A tyrosine on one of the target's strands is the landmark of this site, with side chains from several binder strands gathered around it. The target is an antibiotic biosynthesis monooxygenase from Rhodobacterales, and its partner is an 81-residue minibinder. Structures and binding effects alike are computed here, not measured.

Target sequence: MYSRIFTFCFQSLDAAKIGVGHLSTEIGGAIAQANIASLNILLHKEGKVTMVVRFDSLEDMNRFTQEQSRVLAGIQDVFKLREMTQNTAVSVYVFNREAATTIA

Starting binder: SNTDEVLLFFDSDGKLRLVIVGKDIKAYAEQDKDGNVTVTVYPKNSPYAKSGAPSEADVLFRVVVTREELEAVKEEDRKLQ

The predicted pose of the binder on its target:
């Protein structure tokens, strides 16, 4: 399995909180259409946000990048991000507590 | 986050990095001479893990990431540039 790791450096923690809401809506709304296996959005101190998007295939990952490029560019422009980067990762271990608790 | 995950990627300097997403686990990676990486995952609060390398009884998961898989990640990063 493979993941795209996005790093968003917002101007402030308050801007980052708004940005997390926007990412959750836009990318979370695309989960089924983009064949996203999992989505994690992590808010760090000092306005840093990490978004990890997992895919079953490189094909799905690359299609996601193409289809969401406008959303990501829009976030960078609207929020005046200090930095926006992305990397590719191998996802070597996954344990989802939601699957374990959702059954109950 | 409700997910524990271990990720391998290359930083901007081309160095292999391991990141843990979650709070219940620890992990380490060891690369052999052929470029294959063995990732070992264990509980964060294992009573048997005292100095960086847990006992076999503590291991939750172990996997080998091949050199070929790591090269595929490098190639995908090159495409982003």
């Amino acid at each position: 399995m493979y993941s795209r790791i996005f790093t968003f450096c917002f101007q402030s923690l308050d801007a980052a909180k708004i940005g997390v809401g926007h990412l959750s809506t836009e990318i979370g709304g695309a989960i089924a259409q983009a064949n996203i296996a999992s989505l994690n959005i992590l808010l760090h101190k000092e306005g840093k946000v990490t978004m990890v998007v997992r895919f079953d295939s490189l094909e799905d990952m690359n299609r996601f990048t193409q289809e969401q490029s406008r959303v990501l560019a829009g976030i960078q422009d609207v929020f005046k991000l200090r930095e926006m980067t992305q990397n590719t990762a191998v996802s070597v271990y996954v344990f989802n507590r939601e699957a374990a608790t959702t059954i109950a | 986050s409700n997910t524990d995950e271990v990720l391998l990627f290359f930083d901007s300097d081309g160095k292999l990095r391991l990141v843990i997403v979650g709070k219940d686990i620890k992990a380490y990676a060891e690369q052999d001479k052929d470029g294959n990486v063995t990732v070992t995952v264990y509980p964060k609060n294992s009573p048997y893990a005292k100095s960086g390398a847990p006992s076999e009884a503590d291991v939750l998961f172990r996997v080998v990431v091949t050199r070929e898989e790591l090269e595929a990640v490098k190639e995908e990063d090159r495409k982003l540039q």

That tyrosine is Tyr93. The binder's first strand pairs with the target backbone from Val90 to Phe95, while its helix lies against target Arg4, Asn62 and Thr88. Each round makes substitutions in the working design, the best binder so far.

Round one tries T3F/L80E, and predicted binding drops. On the first strand, Phe3 rests against target Val94 and Asn96, which threonine only grazed. In the helix, Glu80 replaces leucine's packing against target Arg4 with a salt bridge and hydrogen bonds to Gln86. Desolvating the carboxylate may cost more than these bonds return, but the substitutions cannot be separated, and neither is kept.

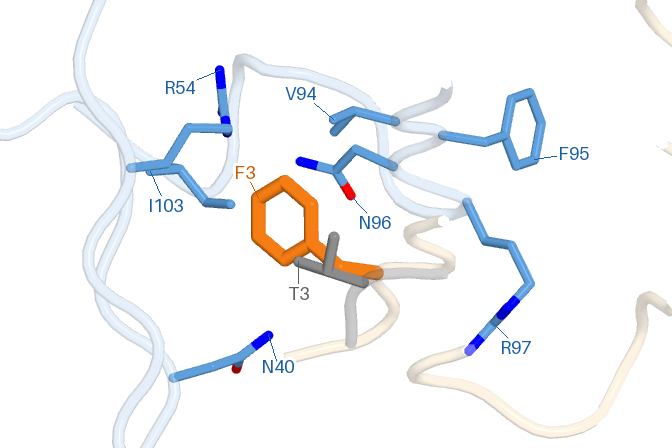
T3F near target Val94 and Asn96, with the old side chain gray, the new one orange and target residues blue. In every panel, a dashed line is a polar contact in that particular model; the description keeps to bonds found in a majority of the models.

What V39F does to modelled binding is weaken it sharply. Val39, on the binder's fourth strand, sits against target Val92, and with phenylalanine there the model cannot settle on a reliable arrangement. The ring probably has no room, and valine stays.

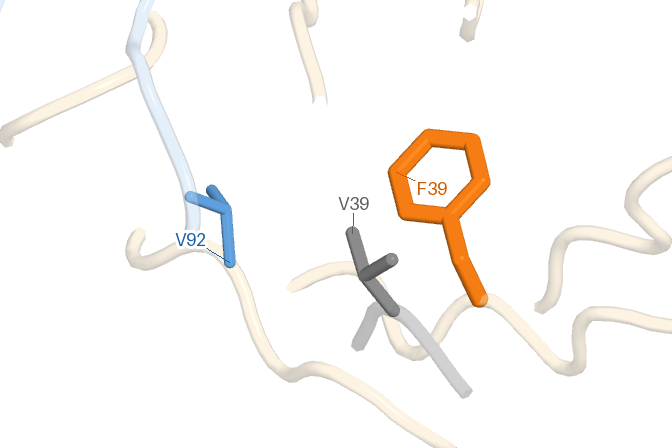
V39F beside target Val92.

With L7Y/V41I, the binder is expected to bind about as strongly as before. On the first strand, Tyr7 keeps leucine's contacts with target Val52, Ala89 and Ser91 but trades Ile5 for Ser3, while binder Glu5 loses its hydrogen bond to Ser91. Ile41, on the fourth strand, meets Tyr93 as valine did. The working design is unchanged.

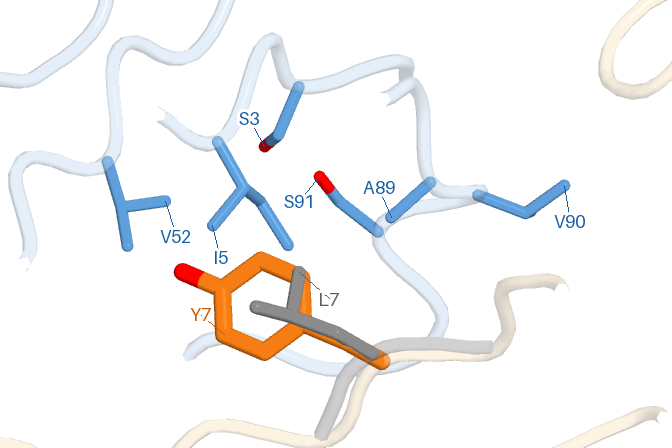
L7Y among target Ser3, Ile5, Val52, Ala89 and Ser91.

Next comes L80Q, and binding falls in the model. Glutamine still lies against target Arg4 but exchanges Gln86 for Thr65, and binder Asp77 gains a salt bridge to Arg4. Taken with round one, this suggests that a nonpolar side chain better suits the aliphatic stems of Arg4 and Gln86. Leucine stays.

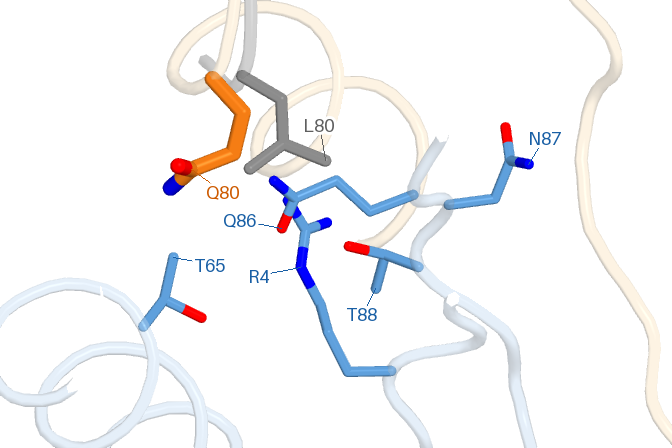
L80Q with target Arg4, Thr65 and Gln86.

The effect of I20V/F61Q is to strengthen predicted binding. Position 20, on the binder's second strand, has no persistent target contact with either side chain, and Gln61, on the fifth, leans on Tyr93 as phenylalanine did. The contacts do not explain the gain or single out either substitution. Both enter the working design.

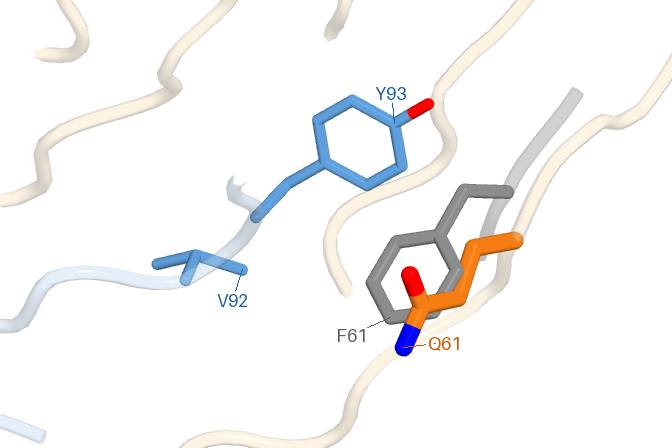
F61Q beside target Val92 and Tyr93.

Given V21I, the binder is predicted to bind more strongly. Valine on the second strand only brushes target Leu42, whereas isoleucine, a carbon larger, settles against it. Better hydrophobic fit seems to outweigh the loss of binder Glu5's hydrogen bond to target Ser91 and binder Val65's contact with target Val92. Ile21 is carried forward.

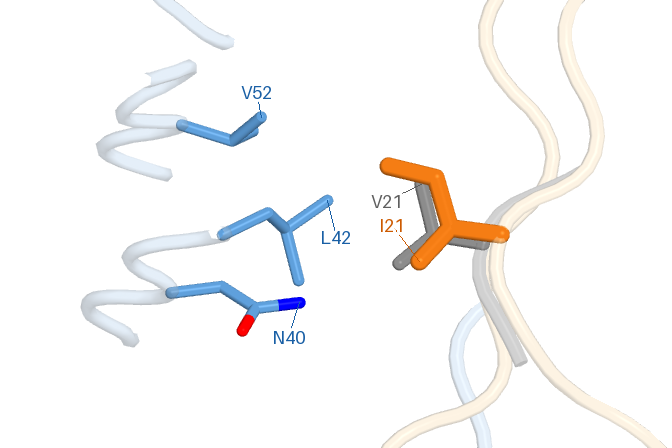
V21I with target Asn40, Leu42 and Val52.

Round seven tries D4E/F9Y, both on the first strand, and computed binding drops. Glu4 keeps the backbone pairing with target Phe95 but loses aspartate's salt bridge to Arg97, and binder Asn2 lets go of Arg97 and Glu98. Tyr9 adds target Asn87 to the ring's contacts with Ile5 and Ala89. The loosened N-terminus is a plausible cause, and the pair is set aside.

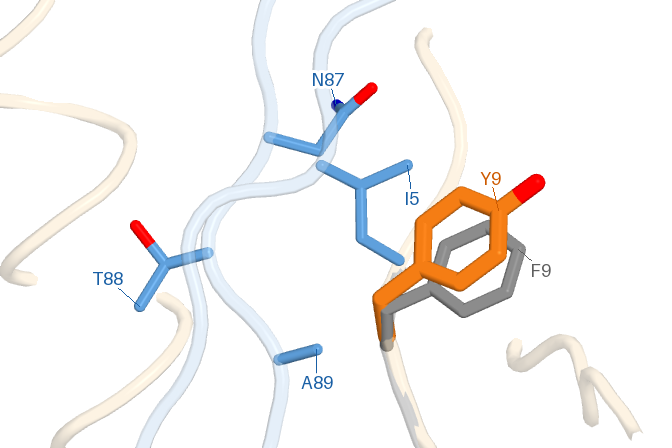
F9Y with target Ile5, Asn87 and Ala89.

What D4Q/L8D does to predicted binding is weaken it severely. Gln4 hydrogen bonds to Tyr93 in place of the links to target Phe95 and Arg97. Asp8 gives up leucine's backbone pairing with target Val90 and its packing against Val92. The binder shifts, so that its second strand now pairs with those residues through Val19. A charge on this hydrophobic stretch, the missing salt bridge, or both could be responsible, and neither substitution is kept.

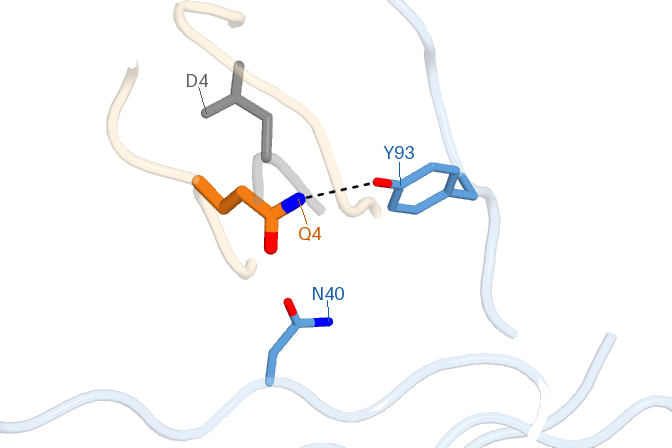
D4Q near target Asn40 and Tyr93, with the old binder superimposed on the new pose.

If the binder takes V65I, it is expected to bind less strongly. On the fifth strand, isoleucine keeps valine's contact with target Val90 and also reaches Val92, while binder Asp77 loses touch with target Asn87. The extra bulk may crowd the interface, though the contacts give no clear reason. Valine stays.

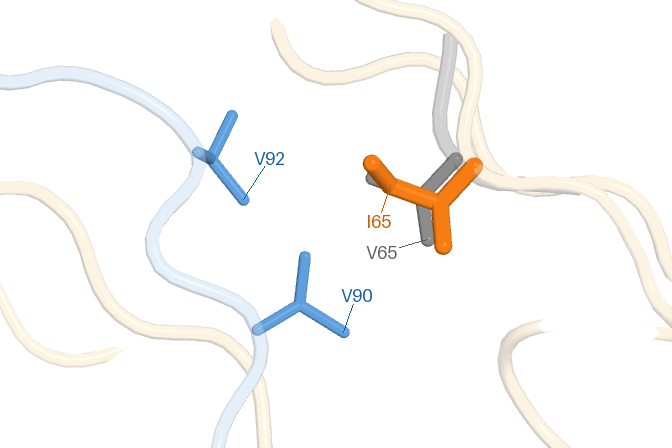
V65I beside target Val90 and Val92.

Round ten tries D77T, and modelled binding falls steeply. From the helix, Asp77 lies against target Asn87 and Thr88 and hydrogen bonds to both the backbone and side chain of Thr88. Threonine retains only the bond to the backbone. Its hydroxyl presumably cannot span what the carboxylate does, so aspartate remains.

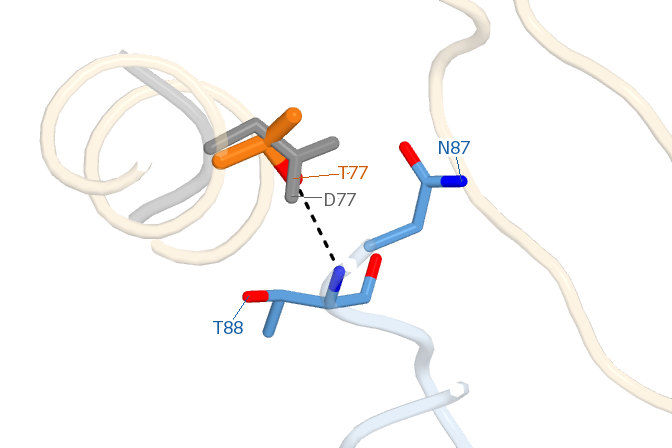
D77T with target Asn87 and Thr88.

The effect of T3V/F9Y is to leave predicted binding about where it is. Val3 rests on target Asn96, which threonine only skimmed, and Tyr9 again adds target Asn87. Unless valine is masking a penalty, tyrosine is tolerated, which points to D4E as the likelier trouble in round seven. The working design stands.

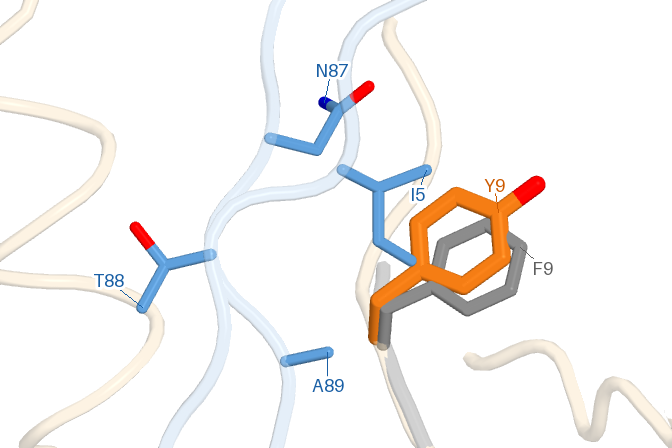
F9Y among target Ile5, Asn87, Thr88 and Ala89.

With V19L, the binder is predicted to bind more strongly. Valine on the second strand makes no lasting target contact, but the longer leucine reaches target Ile5, and binder Phe9 picks up Asn87. The added nonpolar packing apparently outweighs the losses, which include the salt bridge from binder Asp24 to target Arg97. Leu19 joins the working design.

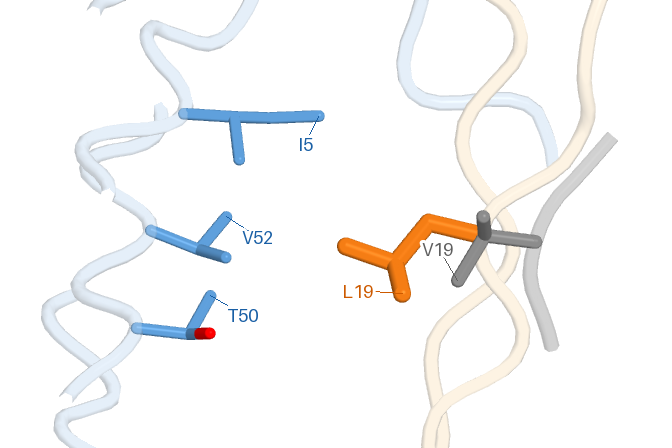
V19L with target Ile5, Thr50 and Val52.

Next is L7W, and computed binding drops sharply. Leucine sits against target Val52 and Ala89, while tryptophan also spreads onto Tyr2, Ser3, Arg54, Val90 and Ser91. Touching more need not mean fitting better: tyrosine seemed acceptable in an earlier background, but the larger indole may strain the paired strands. Leucine stays.

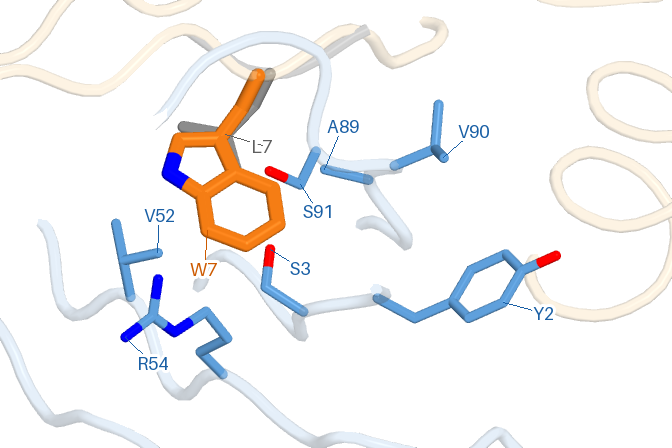
L7W among target Tyr2, Ser3, Val52, Arg54, Ala89 and Ser91.

What I25V/E76A does to modelled binding is leave it much the same. On the third strand, Val25 still meets Tyr93. In the helix, Ala76 keeps target Thr88 but gives up glutamate's contact with Met61 and hydrogen bond to Asn62. Those interactions may be worth little, unless the other substitution compensates. Neither is adopted.

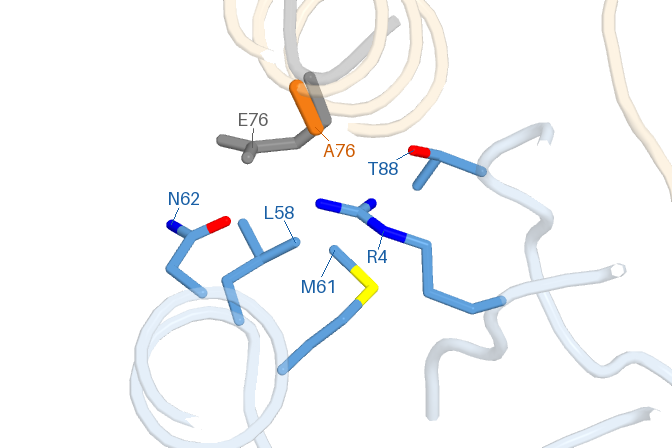
E76A with target Met61, Asn62 and Thr88.

Round fifteen tries Q61S, and predicted binding holds steady. Serine touches Tyr93 as glutamine does, suggesting that this position needs neither a ring nor a long side chain. The working design keeps Gln61.

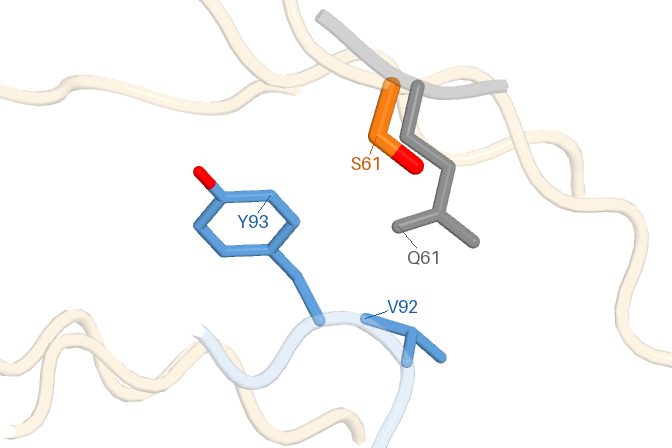
Q61S beside target Val92 and Tyr93.

Given E5D, the binder is expected to bind about as strongly. On the first strand, Glu5 now makes only glancing contacts, whereas aspartate forms a salt bridge with target Arg54 and a hydrogen bond to Ser91. However, binder Asn2, Asp4 and Val6 lose their backbone bonds to target Arg97, Phe95 and Tyr93, respectively. Gains and losses appear to cancel, and glutamate stays.

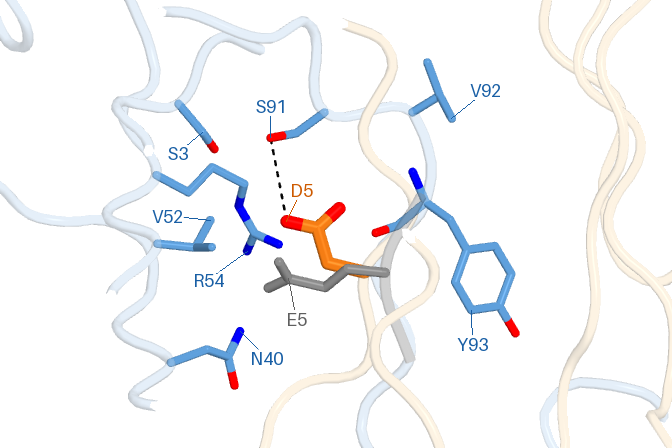
E5D with target Arg54, Ser91 and Tyr93.

The best design overall carries V19L/I20V/V21I/F61Q and is predicted to bind far more strongly than the starting one.

Final binder: SNTDEVLLFFDSDGKLRLLVIGKDIKAYAEQDKDGNVTVTVYPKNSPYAKSGAPSEADVLQRVVVTREELEAVKEEDRKLQ

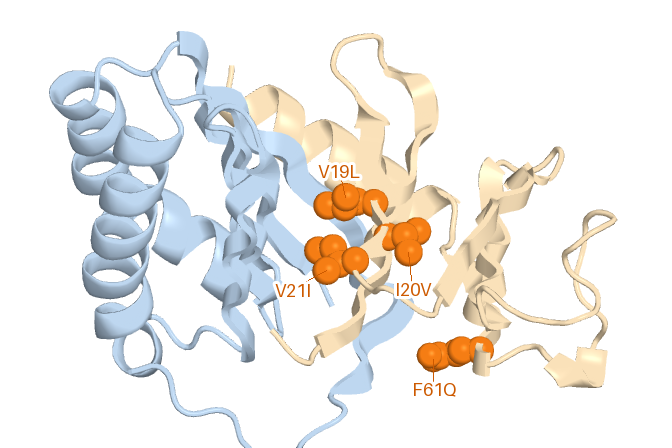
The final complex, with the target pale blue, the binder pale orange and side chains that differ from the start as orange spheres.

For this target, the predictions favor a binder whose first strand stays paired along target Val90 to Phe95, with Leu8 in place and Asp4 reaching target Arg97. They favor medium-sized aliphatic side chains against the hydrophobic sheet: binder Leu19 on target Ile5, Ile21 on Leu42, and Leu7 on Val52 and Ala89. Compact valines suit binder positions 39 and 65, facing target Val92 and Val90. Around Tyr93, binder Val6, Ile25 and Val41 supply nonpolar packing, while position 61 can be polar. In the helix, the preference is for Asp77 hydrogen bonded to target Thr88, and for Leu80 against target Arg4 and Gln86.

The predictions argue against tryptophan at binder position 7, extra bulk at 39 or 65, threonine at 77, polar residues at 80, and probably a charge at 8 or the replacement of Asp4. Added contacts alone are a poor guide, since several variants gain them and are still predicted to bind more weakly.